# Fitting a nanobody to a mixed hydrophobic and charged site

The site under review poses a problem of mixed chemistry: leucine, isoleucine and tyrosine side chains lie among acidic and basic residues, so a binder must cover nonpolar surface while accommodating the charges beside it. The target is the putative uridine kinase C227.14 of Schizosaccharomyces pombe, and the binder is a nanobody (VHH). All structures and binding effects described here are computed, and none has been measured.

Target sequence: MALQVDAPDVSSYDELYNRAVELLKHQQRVLIGLAGGPGSGKSTLCAILAKAWNERFGSEIVKIIPMDGFHYSLEELDRFDNPEKARALRGAEWTFDADLFYSLVRLMKKITDRELYAPSFDHAIGDPVVDDICVEPKNRILIFEGNYLLLNKPPWSDACKLYDIKAYLPVEHSVARARVAHRHLVSGLCATEEEAIERTDRNDMINLTFVEKNMVTPDIVLQQLRLKTVKTSSL

Starting nanobody: QWQLVESGGGLVQAGGSLRLSCTASGFTFSRYYMGWYRQTAGNEREWVAWITWGGKTTYADSVKGRFTISRDNAKNTVYLQMNSLKPEDTAVYYCAAVPYEGDYDYWGQGTPVTVSS

Co-folded model of the target and the binder:
């Protein structure tokens, strides 16, 4: 990743690229399941990878499909047996529509010659947006990214059988905790730093531990991004 | 446990119209792309139209502008409005949940359509 990383410890990104390119010689579409817990930076990494790879190919060969579009809506959570708990613990595995996610992975794997659609998540609204992401035949590499993509529990584990490459982005817990608490504060979800840390510990850090203890073996373990990739001349 | 029941087929003259219905049970209908397919004797099933769970539609070239797929999630029903019918539209019409279109256990019985010249 020439734009994002200059250090020798980024060989895992090159490995992911090279494996995807090799598969493209033999199949129309390559599915990458890229997992990482809360605070891992997986969305940022995916955006960086997609931009770099699309520039190399001169086309939008990579499309990102975030798992967050598969949240149950707030209206759907209100129909759970305990809606207050469901809202408070939003982000836990059971607050995602895993069956819908699996059905769309199957669809995306099988159908490569027509437009298909996936939901997105609008953080300003706080809810999914149906049919917001268009996947076209030219999108030959699909990166699914999310917390639970490699979870060893059906139907997540059934989706794992369909990814061509299973990638995992680990994060040190103290780093994840700080990132997530900061995000809660900046987004306005929490009014104080103490509230943000409590919420992070009560929810996000539990979800991170759950992922770490219950995942299938990845094909590639990815290195963390540096805080900012800065070339000396741009400073 | 999955059931898909197609209805609305019949005999119609060329240039005419028919509306097919497919009622689903045994699964969460609103979470699936639904599709219409058709099959003539001796041939494989041919895709006709798809509708996403959010209502976006896609059609085979042979039916664009003449057929309209729609869904009513409250009734667990997907429809195919077929206008300007041609003899080559004669087939048995089936609906399916698109991720499972290759799995025999997830198909209905179909509804026959005959378009006379």
């Amino acid at each position: 990743m020439a734009l994002q990383v200059d250090a020798p410890d980024v060989s895992s990104y090159d490995e992911l690229y090279n494996r995807a390119v090799e598969l493209l010689k033999h199949q129309q579409r390559v599915l990458i399941g890229l997992a990482g817990g809360p605070g891992s930076g997986k969305s940022t990494l995916c955006a960086i990878l997609a931009k770099a790879w699309n520039e190399r190919f001169g086309s939008e060969i990579v499309k990102i499909i975030p798992m967050d579009g598969f949240h149950y809506s707030l209206e759907e959570l209100d129909r759970f047996d305990n809606p207050e708990k469901a809202r408070a613990l939003r982000g836990a595995e059971w607050t995602f529509d895993a069956d819908l996610f699996y059905s769309l992975v199957r669809l995306m794997k099988k159908i490569t010659d027509r437009e298909l659609y996936a939901p997105s998540f609008d953080h300003a609204i706080g809810d999914p947006v149906v049919d917001d992401i268009c996947v076209e035949p030219k999108n030959r590499i699909l990166i699914f990214e999310g917390n639970y993509l490699l979870l060893n529990k059906p139907p997540w584990s059934d989706a794992c059988k369909l990814y061509d490459i299973k990638a995992y982005l680990p994060v040190e817990h103290s780093v994840a905790r700080a990132r997530v608490a900061h995000r809660h504060l900046v987004s306005g979800l929490c009014a104080t730093e103490e509230e943000a840390i409590e919420r992070t510990d009560r929810n996000d850090m539990i979800n991170l531990t759950f992922v770490e203890k219950n995942m299938v073996t990845p094909d590639i373990v990815l290195q963390q991004l540096r805080l900012k990739t800065v070339k000396t001349s741009s400073l | 446990q999955w059931q898909l029941v197609e209805s609305g087929g019949g005999l119609v003259q060329a240039g005419g119209s028919l509306r097919l219905s497919c009622t689903a049970s045994g699964f969460t209908f609103s979470r699936y792309y639904m599709g219409w397919y058709r099959q003539t004797a001796g041939n494989e099933r041919e895709w006709v139209a798809w509708i996403t769970w959010g209502g976006k539609t896609t059609y085979a070239d042979s039916v664009k502008g003449r057929f309209t797929i729609s869904r009513d999630n409250a009734k667990n029903t997907v429809y195919l409005q077929m206008n300007s019918l041609k003899p080559e539209d004669t087939a048995v019409y089936y609906c399916a949940a698109v991720p499972y279109e290759g799995d025999y256990d997830y198909w209905g019985q179909g509804t026959p359509v005959t378009v006379s010249s």

Numbering runs sequentially along each chain and follows no antibody scheme. Each step mutates the template, meaning the best design so far.

## Step 1: W50F+D103E

W50F+D103E appears inconsequential for predicted binding, and the template is unchanged. In CDR2, the smaller F50 ring still covers target I111 and R114 but loses target L116. CDR3 position 103 has no steady contact with either acid in place, and binder P99 loses its backbone hydrogen bond to target R106.

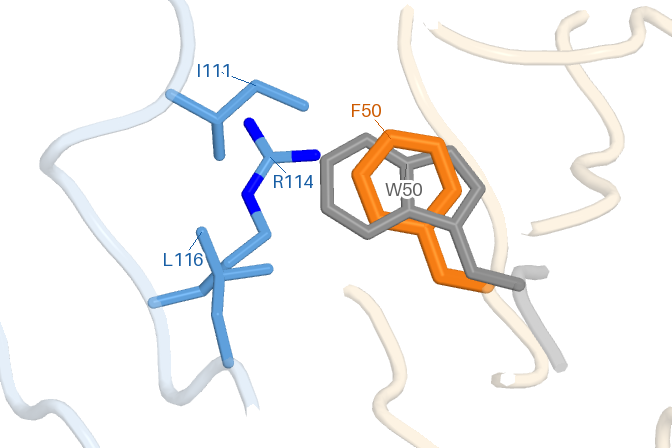
W50F, with the old side chain in gray, the new one in orange, and target I111, R114 and L116 in blue. Here and below, any dashes link polar atoms that lie close in one sampled model; the text goes by what most predictions agree on, which may be fewer bonds.

## Step 2: W50F+E101P

Against the target, W50F+E101P makes for a better predicted binder and becomes the template. F50 now rests only on target L116. In CDR3, E101 grazes target K110 and I111, whereas P101 grazes target R106. The backbone hydrogen bond to that arginine moves from binder P99 to Y100, which stops packing against it. Since step 1 shares W50F, the proline may be what helps, perhaps by restricting the loop.

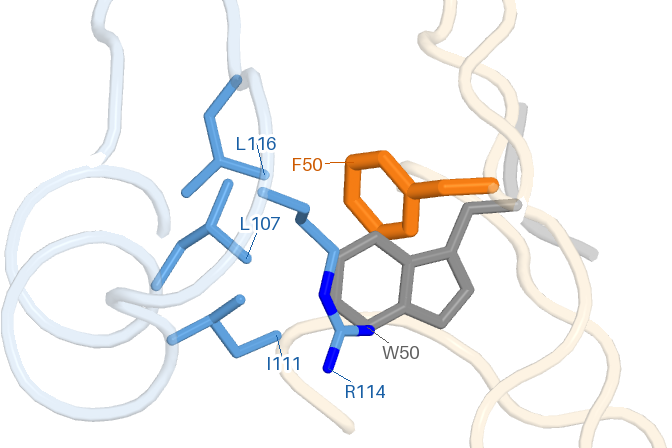
W50F beside target L107, I111, R114 and L116.

## Step 3: T58I+A97K+V98I

The T58I+A97K+V98I variant is predicted to be a far worse binder than the template and is dropped. Beforehand, T58 in CDR2 brushes target R114 and E115, while in CDR3, A97 makes no steady contact and V98 lies against target L107. The variant cannot be placed reliably, so its contacts cannot identify the cause.

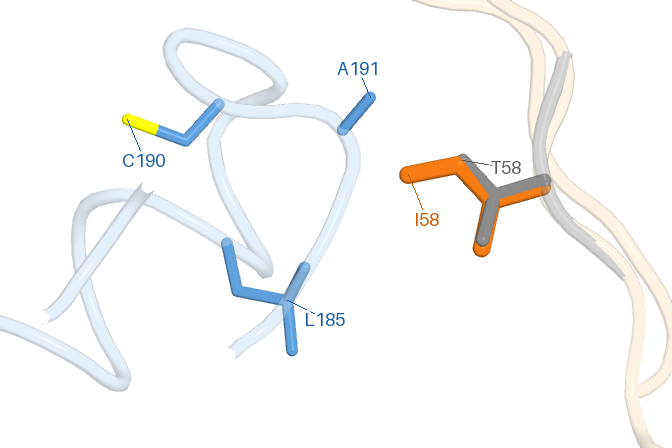
T58I, with the old binder overlaid on the new pose, near target L185, C190 and A191.

## Step 4: Y33V+P99V

Once Y33V+P99V is introduced, modelled binding becomes far weaker, and the pair is discarded. In the template, Y33 in CDR1 contacts target L107 and hydrogen-bonds to the backbone of target Y117, while P99 in CDR3 sits against target S103, R106 and L107. No trustworthy pose emerges for the variant. Valine offers neither tyrosine's hydroxyl nor proline's rigidity, and either loss could matter.

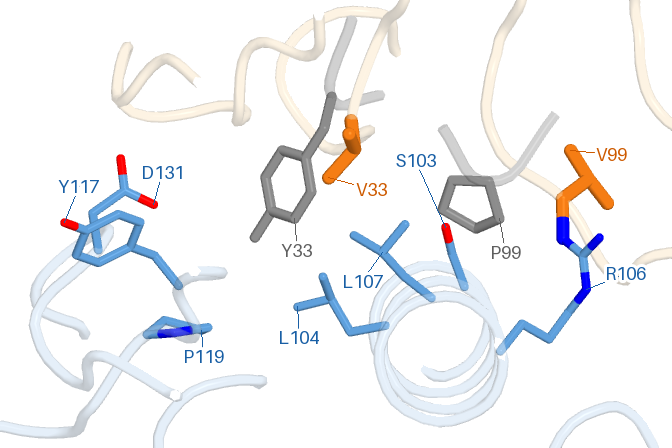
Y33V+P99V among target S103, R106, L107 and Y117.

## Step 5: T58I+V98I

With T58I+V98I present, the binder's hold is expected to tighten, and both mutations enter the template. I58 packs against target E115 and Y117, where threonine offers only glancing contact. I98 merely skims target L107 and I111, making position 58 the likelier contributor, though neither is isolated. Step 3 differs only by A97K, which implicates that lysine in the earlier loss, possibly through a buried charge at the base of CDR3.

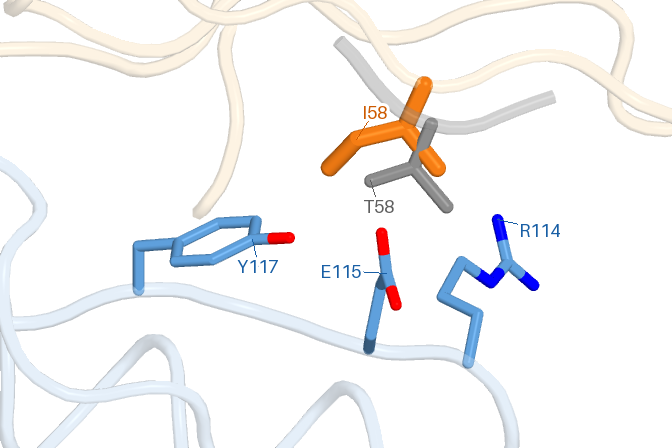
T58I beside target R114, E115 and Y117.

## Step 6: Y100E+D103E

Y100E+D103E appears beneficial to predicted binding and is carried forward. In CDR3, Y100 only grazes target R106 and K110, whereas E100 forms a backbone hydrogen bond to the first and a salt bridge with the second. An acid facing this basic pair plausibly outweighs two losses: the bridge from binder D103 to target R106, and the packing of binder P99 on target L107.

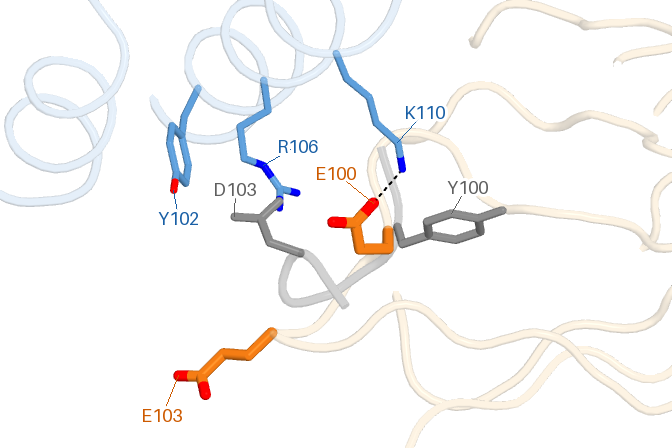
Y100E+D103E near target Y102, R106 and K110.

## Step 7: S30R+W53F+I58Q+E103D+Y106H

S30R+W53F+I58Q+E103D+Y106H makes for a slightly better predicted binder, which becomes the template. In CDR1, R30 bridges to target E76 and D97, where serine has no steady partner, and neighbouring R31 gains contacts with target D99 and S103. In CDR2, F53 keeps tryptophan's contacts with target L100 and L104, while Q58 trades packing for a hydrogen bond to the backbone of target E115.

Binder positions 103 and 106 stay off the interface. Packing is lost between binder F50 and target I111, and between binder T52 and target D131, so the small margin may reflect offsetting effects.

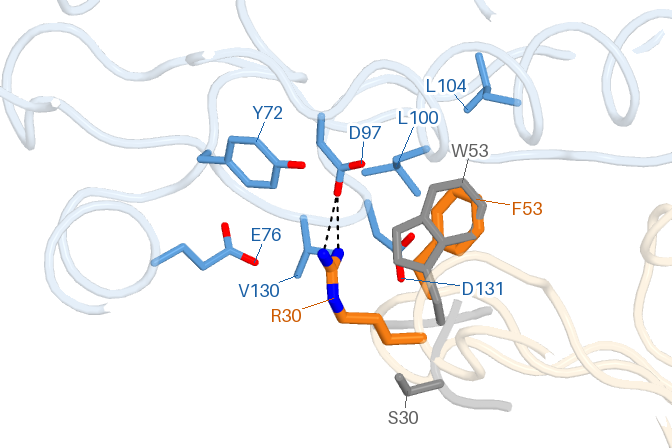
W53F and S30R with target E76, D97, L100 and L104.

## Step 8: Y32W

The Y32W variant is computed to bind far worse than the template and is rejected. Y32 in CDR1 only brushes target S103, and W32 has no steady contact. Elsewhere, binder R30, R31 and F53 respectively lose a bridge to target E76, a bridge to target D99 and packing on target L104, although binder T52 and I98 gain packing. The bulkier indole may displace its neighbours.

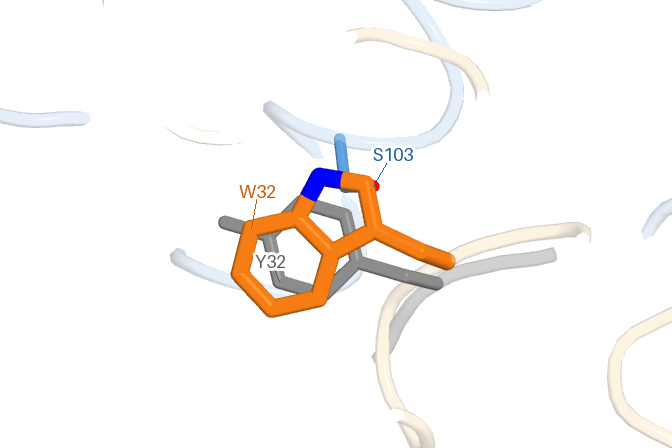
Y32W beside target S103.

## Step 9: G102D+D103N

Once G102D+D103N is introduced, predicted binding is neither tighter nor weaker, so the template stands. In CDR3, D102 gives up glycine's light touch on target R106, while N103 hydrogen-bonds to it from a previously idle position. Binder I98 also gains packing on target L107 and I111, without evident benefit.

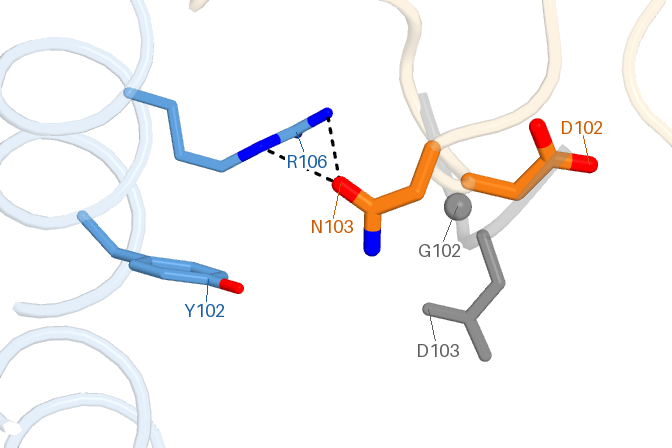
G102D+D103N near target Y102 and R106.

## Step 10: Q58H

With Q58H present, the binder's grip is expected to stay about the same, and the mutation is not kept. Histidine packs against target E115 in place of glutamine's hydrogen bond to its backbone, apparently an even trade. Binder I98 gains packing, while binder P99 loses contact with target S103.

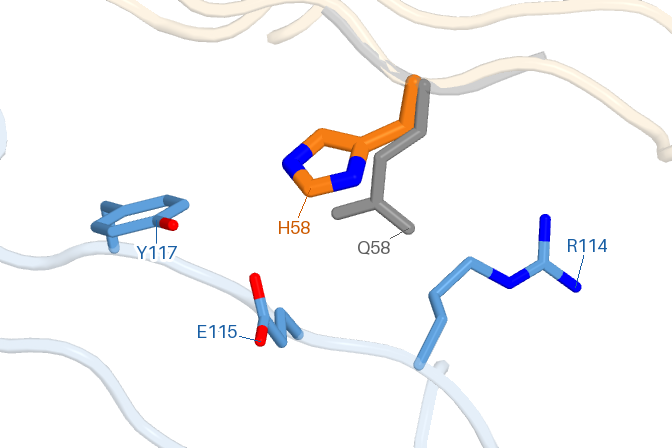
Q58H beside target R114, E115 and Y117.

## Step 11: R30H+F53H+Q58E

R30H+F53H+Q58E appears detrimental to predicted binding and is set aside. H30, shorter and mostly neutral, loses the bridges to target E76 and D97. The more polar H53 keeps target L100 but loses target L104. E58 loses the hydrogen bond to target E115 and may be repelled by that acid. Any of the three could contribute.

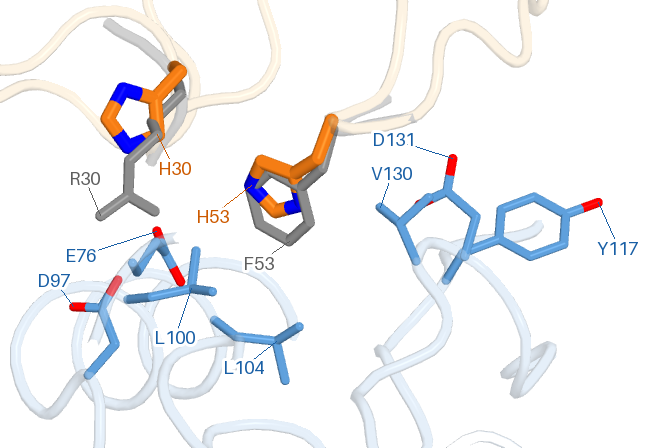
F53H and R30H with target E76, D97, L100 and L104.

## Step 12: F50Y+Y104F

Against the target, F50Y+Y104F makes for essentially unchanged predicted binding, and the template stays. Y50 retains target R114 but exchanges packing on target L116 for a hydrogen bond to the backbone of target E115. CDR3 position 104 has no steady contact either way. Binder Q58 and I98 gain contacts and binder P99 loses one. The new hydrogen bonds may only repay the cost of shedding water.

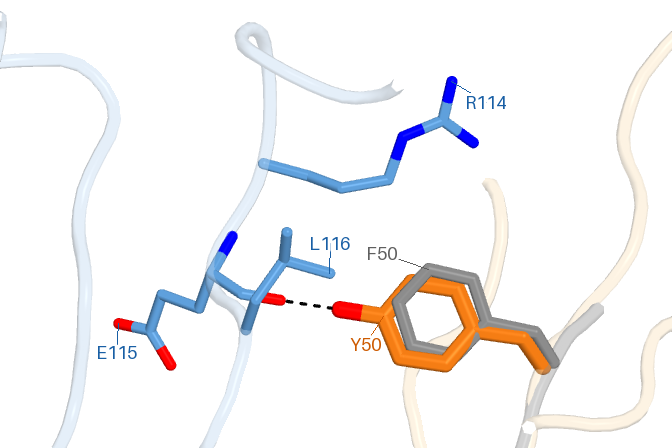
F50Y beside target R114, E115 and L116.

## Step 13: Q58I+Y104F+H106S

The Q58I+Y104F+H106S variant is predicted to bind better than the template and replaces it. I58 exchanges glutamine's hydrogen bond for packing on target E115 and Y117. Nearby, binder F50 gains target I111 and binder T52 packs on target Y117 and D131, although binder G54 loses its backbone hydrogen bond to that aspartate. Neither CDR3 position makes steady contact before or after, which suggests, without proving, that I58 drives the gain.

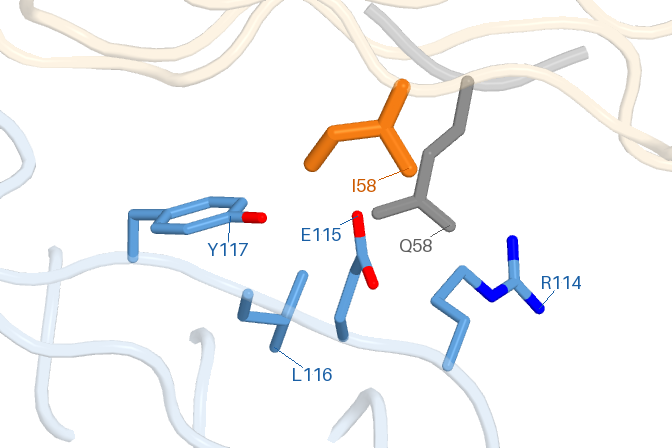
Q58I among target R114, E115, L116 and Y117.

## Step 14: Y33I+T52H

Once Y33I+T52H is introduced, the nanobody becomes a far weaker binder in the model, and the pair is rejected. In the template, Y33 covers target L107 and L116 and bonds to the backbone of target Y117. T52 in CDR2 packs on target Y117 and D131 and hydrogen-bonds to the latter. The variant has no reliable pose. Losing Y33 echoes step 4, but the larger H52 could also crowd the interface.

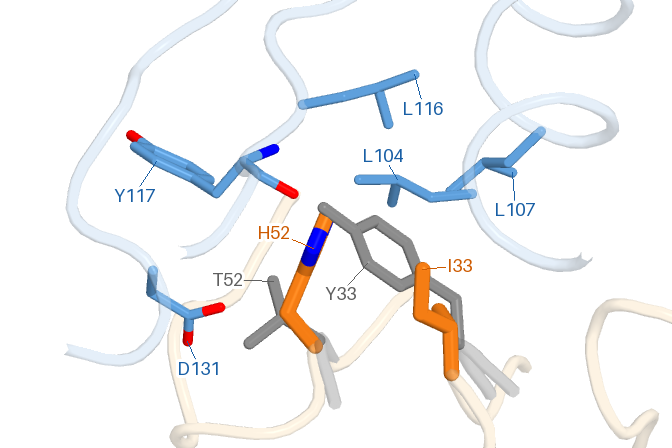
Y33I+T52H with target L107, L116, Y117 and D131.

## The resulting design

The best design overall comes from step 13 and is predicted to bind far better than the start, with a confidently modelled interface. It carries S30R+W50F+W53F+T58I+V98I+Y100E+E101P+Y104F+Y106S.

Final sequence: QWQLVESGGGLVQAGGSLRLSCTASGFTFRRYYMGWYRQTAGNEREWVAFITFGGKTIYADSVKGRFTISRDNAKNTVYLQMNSLKPEDTAVYYCAAIPEPGDFDSWGQGTPVTVSS

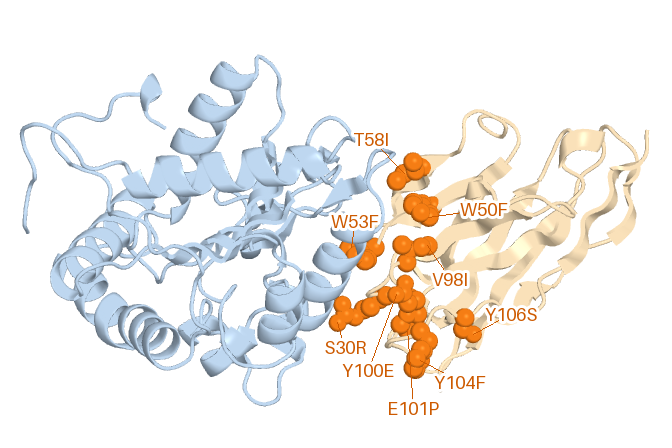
The whole final complex, with the target in pale blue, the binder in pale orange, and side chains that differ from the start as orange spheres.

## What this target wants

The predictions favor a nonpolar centre flanked by complementary charges. Binder Y33, F50, F53, I98 and P99 together cover target L100, L104, L107, I111 and L116, with framework W47 against target R114. Binder T52 and K56 meet target Y117 and D131. At binder position 58, isoleucine accompanies two improvements, whereas histidine only matches glutamine.

On one flank, the favored design sets arginines at binder positions 30 and 31 against target D97 and D99. On the other, binder acids E100 and D105 face the basic patch of target R106 and K110.

The predictions argue against tryptophan at binder position 32 and lysine at 97, even though the original residues scarcely engage the target. Replacing binder Y33 with a branched aliphatic residue also looks risky, as do P99V, T52H and R30H+F53H+Q58E, although each of these mutations is tested only in combination.